# Shaping a nanobody against ferredoxin:thioredoxin reductase

Our target is ferredoxin:thioredoxin reductase, an enzyme that passes electrons from ferredoxin to thioredoxin. The site combines a helical face of aromatic and charged residues with neighbouring cysteine-bearing loops.

Target: MNGIEEARRFVERVARRRGWAINPDERFVSFLVEGLARQRDRHGYYLCPCRESWEDREKDRDVVCPCVYAEADIAEYGQCFCGLFFSREAAREGREARSIPERRPPERCP

Starting nanobody: QVQLVETGGGLVQPGGSLRLSCTASGFSFPLGIMTWYRQAPGKQRELVAVIFVFIDERNYTDSVRGRFTISRDNTKNMVYLQMNSLKPEDTAVYYCNVFLSQSWGQGTQVTVSS

Computed backbone of the complex, before any changes:
Amino acid sequence: MNGIEEARRFVERVARRRGWAINPDERFVSFLVEGLARQRDRHGYYLCPCRESWEDREKDRDVVCPCVYAEADIAEYGQCFCGLFFSREAAREGREARSIPERRPPERCP
Amino acid sequence: QVQLVETGGGLVQPGGSLRLSCTASGFSFPLGIMTWYRQAPGKQRELVAVIFVFIDERNYTDSVRGRFTISRDNTKNMVYLQMNSLKPEDTAVYYCNVFLSQSWGQGTQVTVSS
Repeated sequence: MNGIEEARRFVERVARRRGWAINPDERFVSFLVEGLARQRDRHGYYLCPCRESWEDREKDRDVVCPCVYAEADIAEYGQCFCGLFFSREAAREGREARSIPERRPPERCP
Repeated sequence: QVQLVETGGGLVQPGGSLRLSCTASGFSFPLGIMTWYRQAPGKQRELVAVIFVFIDERNYTDSVRGRFTISRDNTKNMVYLQMNSLKPEDTAVYYCNVFLSQSWGQGTQVTVSS
């Protein structure tokens, strides 16, 4: 099992456990999954590929996938920050991922 | 508020090269993903290349892999697309985008024809 397949199964497991949909744009999802796989190779955990990080597990625990902001972002915007996870309603409606405001507090950012 | 300006397009013969540039301005959010899209006449806009800025990873759609290279200038908010071995099917308007912005520039026309 290669690291990309492992990361995809992780993403699918997260979506199933949380009751979320995965972004239906398969090409975009594939790019994000590869980013997660690369982060796991570098750090040993699925650190967010879309945010700047401390590269320190304790300082970055809020942005290890699924980030702690994902539930609130999905509830408010129908999607998480990176556009990987959608609410089931947003996915059914065919919504496209878009830029949403950063919920990570500035003091937590590098 | 985000403004994107694409340049570098033109008319080129098959096998030729072009380098596209994108200047992004008017944003105050971290730029974690920069992309190039293209839209041929009568077709939907398609993702061509992506760079994950903070991990320096790049990826491409299969039809351009090995021929196109996405890059950025780390000291400026500029994104580039180096296009080599151009083919007639690469004819399109090319657009850059930053982190899933819903703002789009005018694009830059690339025409590959004998």

Every structure and binding change here is computed, not measured. Numbering runs sequentially along each chain rather than by an antibody scheme, and residues are the binder's unless marked as the target's. Each variant is compared with its parent, the best design so far.

## Phenylalanine 52 to isoleucine, asparagine 59 to tryptophan, leucine 100 to glutamate

Is this variant a gain, a loss, or neutral for binding?

Prediction: A large loss. In the parent's CDR2, Phe52 and Asn59 meet target Phe31, while Leu100 in CDR3 meets target Phe28. A charge beside that ring may be costly, but the variant cannot be placed reliably, and no mutation can be blamed alone.

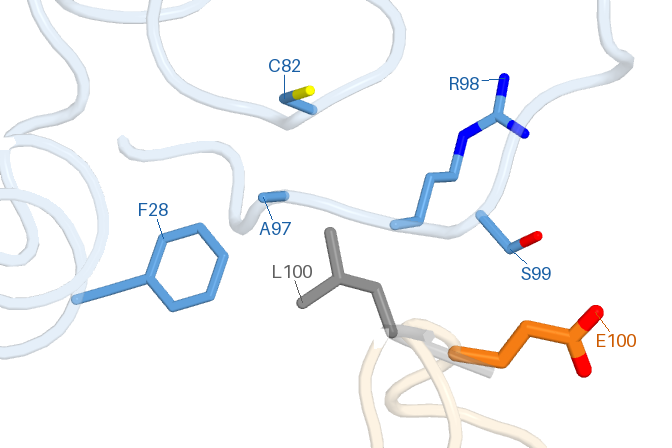
Leucine 100 to glutamate, overlaid on the parent's pose, with the old side chain gray, the new orange, and target residues including Phe28 and Arg98 blue. Dashes in these pictures mark polar contacts in a single prediction; the text goes by what most predictions agree on, which may be fewer bonds.

## Phenylalanine 52 to asparagine, isoleucine 55 to proline, leucine 100 to isoleucine

Should we expect these mutations to leave binding intact, or change it?

Prediction: Change it, much for the worse. The parent's Phe52 rests against target Phe31, Leu32 and Pro49, and Ile55's backbone hydrogen-bonds to target Arg42. Asparagine may be too polar and proline may distort CDR2, though no dependable pose confirms either.

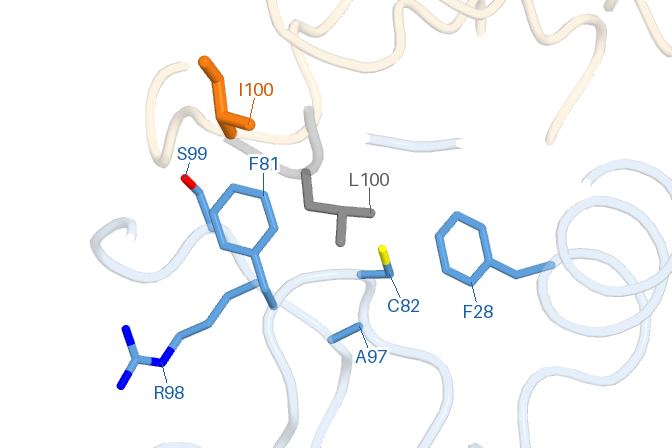
Leucine 100 to isoleucine, overlaid on the parent's pose, near target Phe28, Ala97 and Arg98.

## Glycine 32 to phenylalanine

Does this CDR1 mutation strengthen binding?

Prediction: No, binding weakens. Gly32 only grazes target Cys50. A ring might crowd the loop or restrict its backbone, but the variant's placement is uncertain.

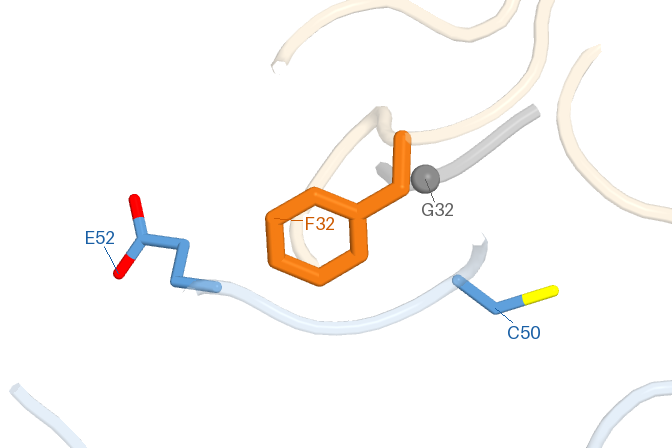
Glycine 32 to phenylalanine, near target Cys50 and Glu52.

## Isoleucine 33 to arginine, asparagine 59 to glutamine, serine 101 to proline

Does this variant bind more tightly than the parent?

Prediction: No, less tightly. In the parent, Ile33 touches target Cys50, Asn59 hydrogen-bonds to target Glu34, and Ser101 skims target Ser99. With all three CDRs changed and no trustworthy pose, the cause stays open.

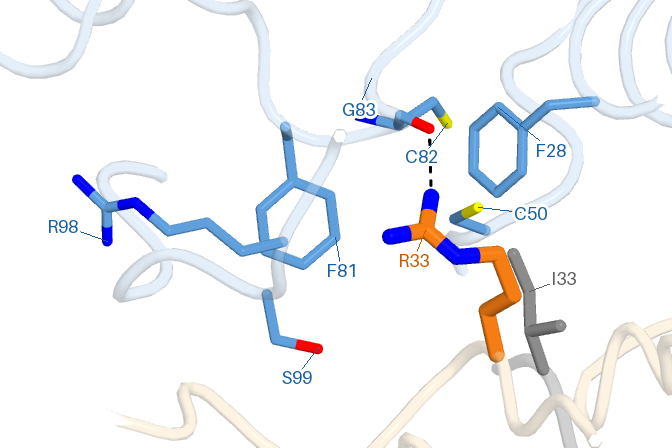
Isoleucine 33 to arginine, near target Phe28, Cys50 and Phe81.

## Phenylalanine 54 to arginine

Would this CDR2 mutation hurt binding?

Prediction: Yes, it should hurt. Phe54 lies along target Cys50, Arg51 and Glu52. Arginine could in principle pair with that glutamate, but no convincing pose emerges. The flat ring probably suits this loop better.

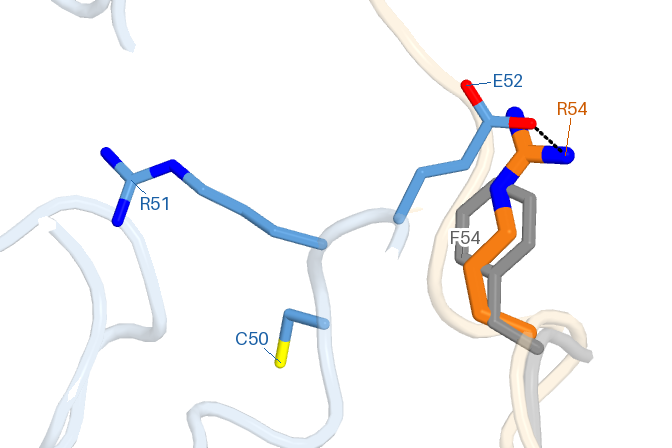
Phenylalanine 54 to arginine, beside target Cys50, Arg51 and Glu52.

## Leucine 100 to phenylalanine

Gain, loss, or neutral: how would you label this CDR3 variant?

Prediction: A gain. Phe100 keeps leucine's contacts with target Phe28, Ala97 and Arg98 and its backbone hydrogen bond to target Ser99, and also reaches target Cys82 and Gly83. The ring seems to fill this pocket better. Elsewhere, Thr61 meets target Arg27. This becomes the parent.

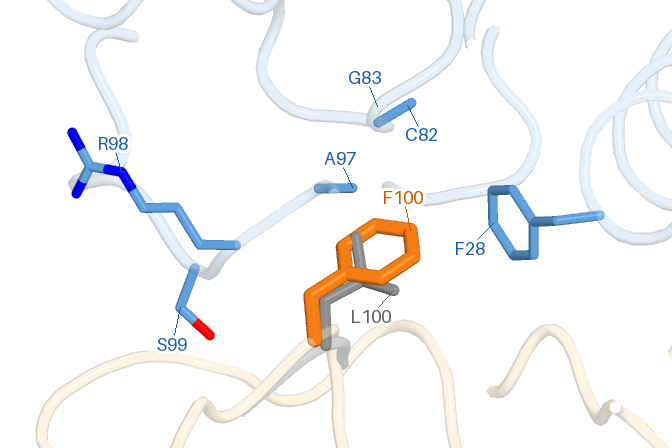
Leucine 100 to phenylalanine, among target Phe28, Cys82, Gly83 and Arg98.

## Valine 98 to tyrosine

Should this CDR3 mutation preserve binding, or change it?

Prediction: Change it, for the worse. Val98 brushes target Ser99, while tyrosine finds no lasting contact. So small a difference hardly explains the result.

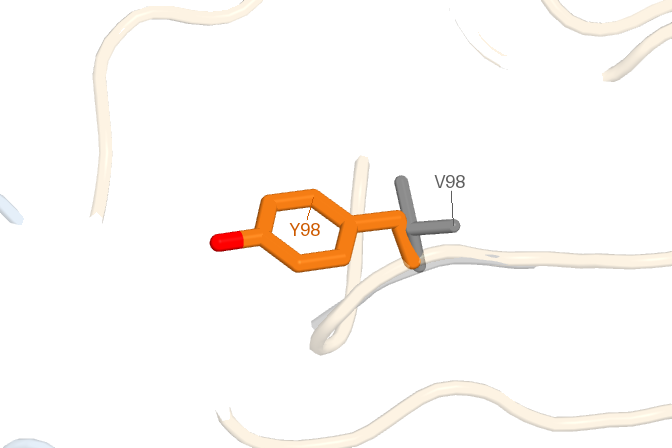
Valine 98 to tyrosine, with no target residue close enough to show.

## Asparagine 59 to aspartate, valine 98 to arginine, serine 101 to aspartate

Do these mutations strengthen binding?

Prediction: No, binding gets much weaker. Asp59 still touches target Phe31 but loses the hydrogen bond to target Glu34, which may repel it. Arg98 finds no stable partner, Asp101 stays peripheral, Thr61 leaves target Arg27, and Phe99 trades target Phe81 for target Phe28. Any of these could contribute.

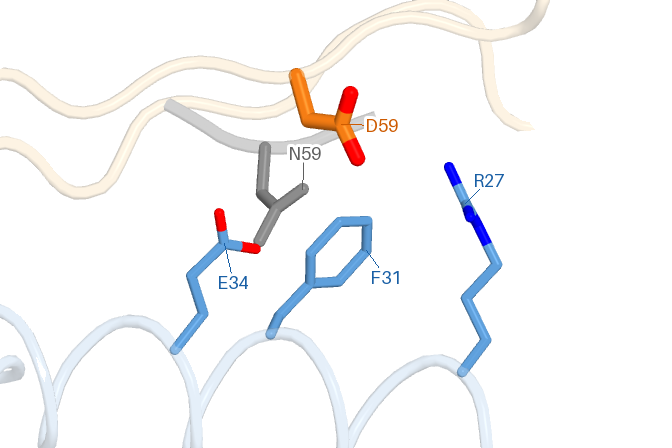
Asparagine 59 to aspartate, near target Arg27, Phe31 and Glu34.

## Valine 50 to threonine

Does this CDR2 variant hold the target more tightly than its parent?

Prediction: No, far less tightly. Both side chains sit against target Phe31 and have similar shapes. The likely cost is burying a hydroxyl where a methyl group was.

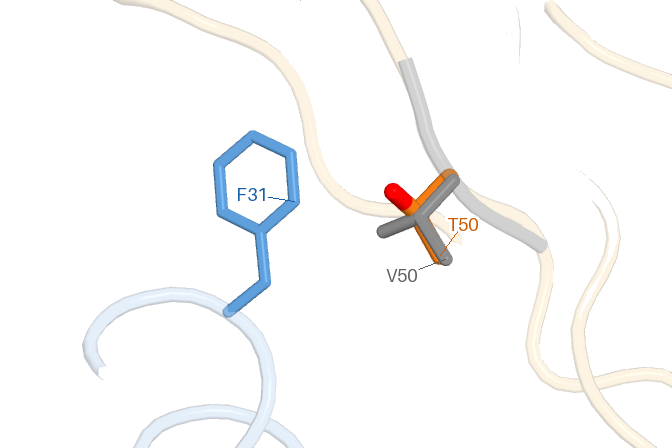
Valine 50 to threonine, against target Phe31.

## Glutamate 57 to leucine

Would this CDR2 mutation hurt how the nanobody sticks?

Prediction: No, it should actually help. Glu57 forms salt bridges with target Arg38 and Arg42, and leucine gives them up to lean on target Glu34. Exposed salt bridges often earn little, and removing a negative charge near that glutamate may compensate. Although framework Leu47 leaves target Phe28, this becomes the parent.

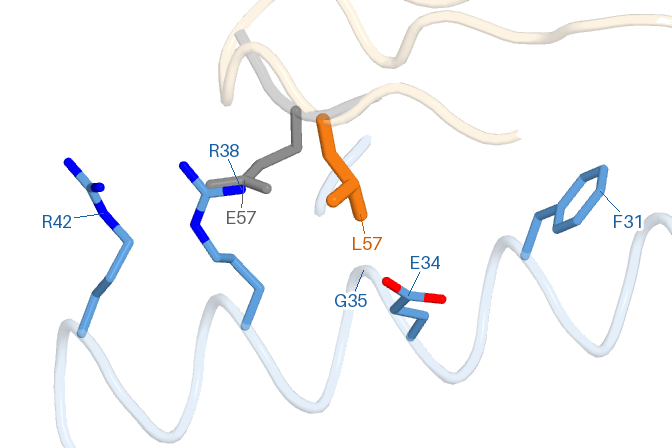
Glutamate 57 to leucine, near target Glu34, Arg38 and Arg42.

## Glycine 32 to phenylalanine, on the current parent

With Leu57 and Phe100 in place, is this a gain, a loss, or neutral?

Prediction: A large loss. Where glycine skims target Cys50, the ring presses against target Cys50 and Phe81. Added contact does not explain a loss, but both attempts suggest that CDR1 needs glycine's smallness or flexibility.

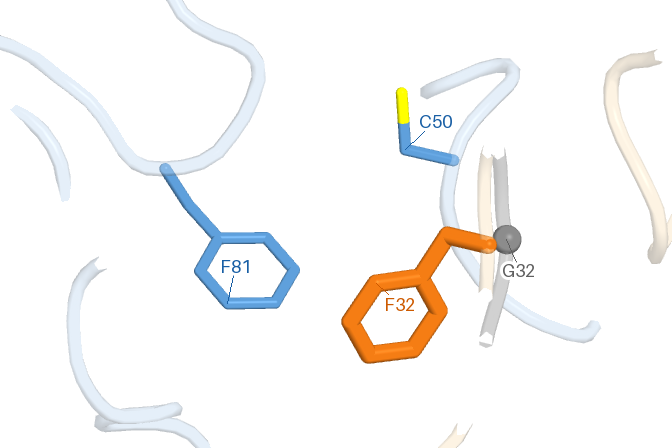
Glycine 32 to phenylalanine, beside target Cys50 and Phe81.

## Phenylalanine 54 to isoleucine, asparagine 59 to lysine, glutamine 102 to tyrosine

Should we expect binding to stay intact here, or change?

Prediction: Change, much for the worse. The mutations replace the ring along target Cys50 to Glu52, the hydrogen-bond partner of target Glu34, and a CDR3 contact with target Arg98. No reliable pose emerges, and their effects cannot be separated.

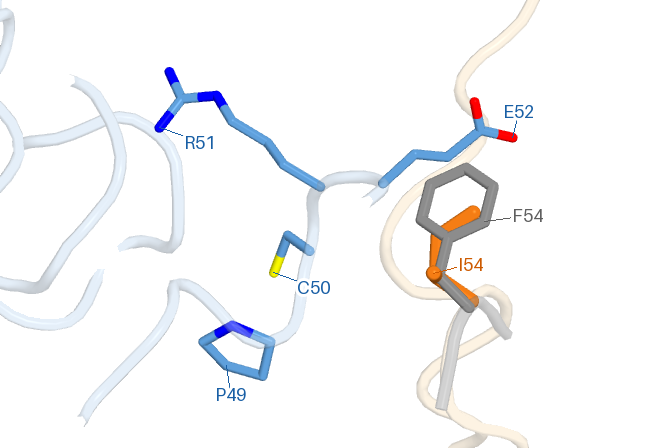
Phenylalanine 54 to isoleucine, near target Pro49 through Glu52.

## Phenylalanine 54 to leucine

Does this mutation strengthen binding?

Prediction: No, binding weakens greatly. Leucine retains target Arg51 and Glu52 but no longer reaches target Cys50. Being hydrophobic is apparently insufficient without the ring's breadth.

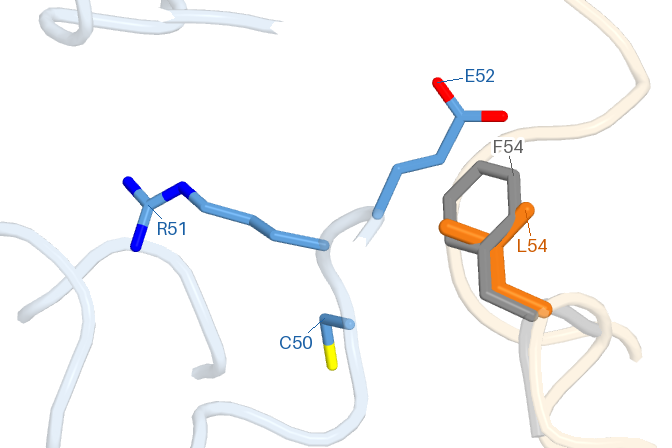
Phenylalanine 54 to leucine, beside target Cys50, Arg51 and Glu52.

## Phenylalanine 100 to threonine

Does this variant bind more tightly than the parent?

Prediction: No, less tightly. Threonine loses target Phe28, Cys82, Ala97 and Arg98, and the hydrogen bond to target Ser99 fades to a glancing touch. Other contacts shift, and Val98's backbone bonds to that serine, evidently without making up for the vacated pocket.

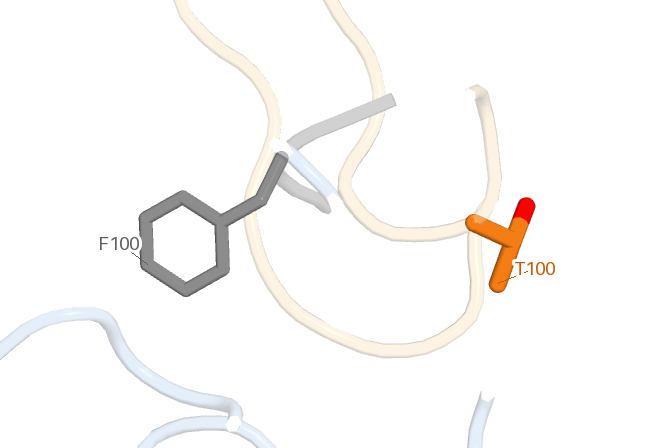
Phenylalanine 100 to threonine, with the parent overlaid on the new pose and no target residue close enough to show.

## Leucine 57 to methionine, phenylalanine 100 to tyrosine, serine 101 to isoleucine

Would these mutations hurt binding?

Prediction: Yes, they should hurt. Met57 extends from target Glu34 to target Gly35 and Arg38, and Ile101 stays marginal. Tyr100 leaves the pocket and contacts only target Ser99. Its hydroxyl may fit poorly, though this variant does not isolate it.

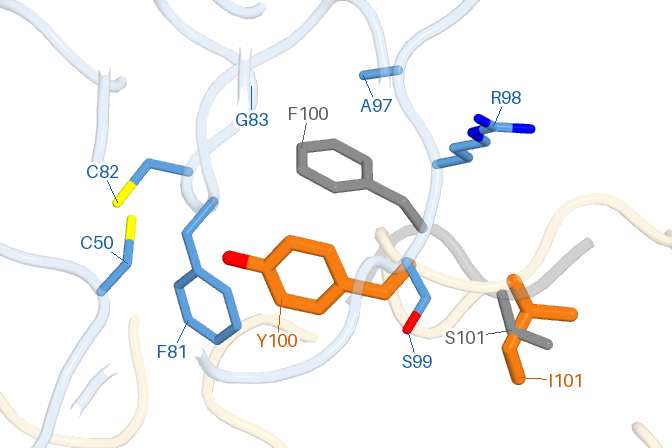
Phenylalanine 100 to tyrosine and serine 101 to isoleucine, near target Cys82, Arg98 and Ser99.

## Phenylalanine 29 to histidine, isoleucine 33 to leucine, phenylalanine 52 to leucine

Would you label this variant a gain, a loss, or neutral?

Prediction: A gain. In CDR1, Phe29 scarcely reaches target Ser99, whereas His29 meets target Phe81 and Glu102, plausible partners for a polar ring. Leu33 keeps target Phe28 but releases target Cys50. Leu52 retains target Phe31, Leu32 and Cys50 and adds target Pro49.

Elsewhere, Phe99 gains a backbone hydrogen bond to target Ser99 and Leu57 reaches target Phe31, while Leu47 leaves target Arg27 and Phe31 and Asn59 loses its hydrogen bond. No single mutation can take the credit, and all three carry forward.

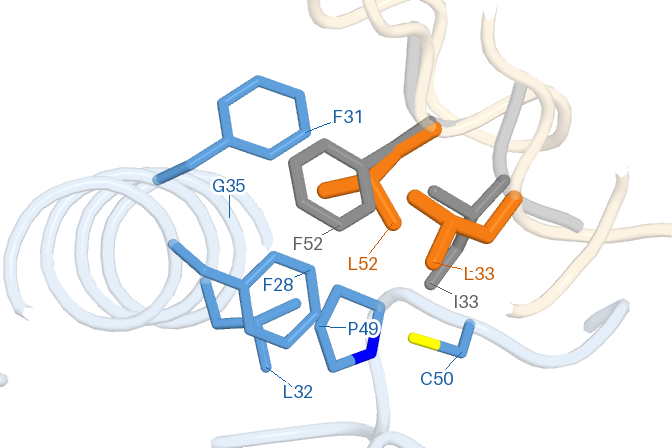
Phenylalanine 52 to leucine and isoleucine 33 to leucine, near target Phe28, Phe31 and Pro49.

## Proline 30 to glycine

Should this CDR1 mutation leave binding intact, or change it?

Prediction: Change it, for the better. Neither residue consistently touches the target, so contacts offer no explanation. Perhaps glycine lets the loop settle more easily. The mutation is kept.

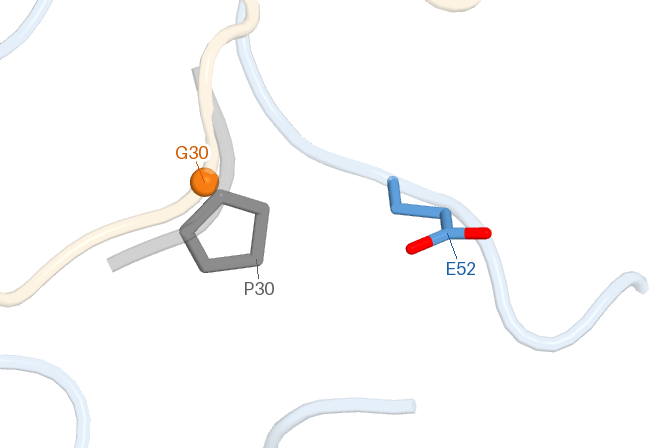
Proline 30 to glycine, with target Glu52.

## What this target wants

That last variant is the best overall, predicted to bind far better than the start. It carries His29, Gly30, Leu33, Leu52, Leu57 and Phe100.

Final nanobody: QVQLVETGGGLVQPGGSLRLSCTASGFSHGLGLMTWYRQAPGKQRELVAVILVFIDLRNYTDSVRGRFTISRDNTKNMVYLQMNSLKPEDTAVYYCNVFFSQSWGQGTQVTVSS

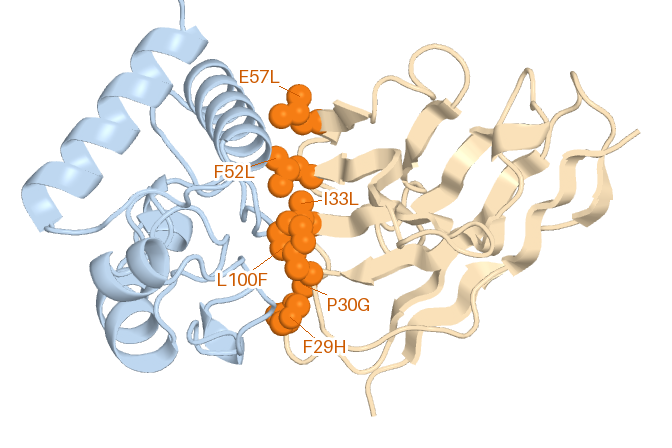
The final complex, with the target pale blue, the binder pale orange, and side chains that differ from the start as orange spheres.

The predictions favor phenylalanine at two anchors: position 54, along target Cys50 to Glu52, and position 100, between target Phe28, Ala97 and Arg98. Around target Phe31 they favor nonpolar side chains, here Val50, Leu52 and Leu57. Backbone hydrogen bonds tie Ile55 and Asp56 to target Arg38, and Phe99 to target Ser99. In CDR1 they favor glycine at 30 and 32, while His29 and Leu33 are supported only together with Leu52.

They argue against a hydroxyl at 50, a bulky ring at 32 or 98, and giving up either anchor. Asn59 looks safest left alone, although its replacements appear only alongside other mutations.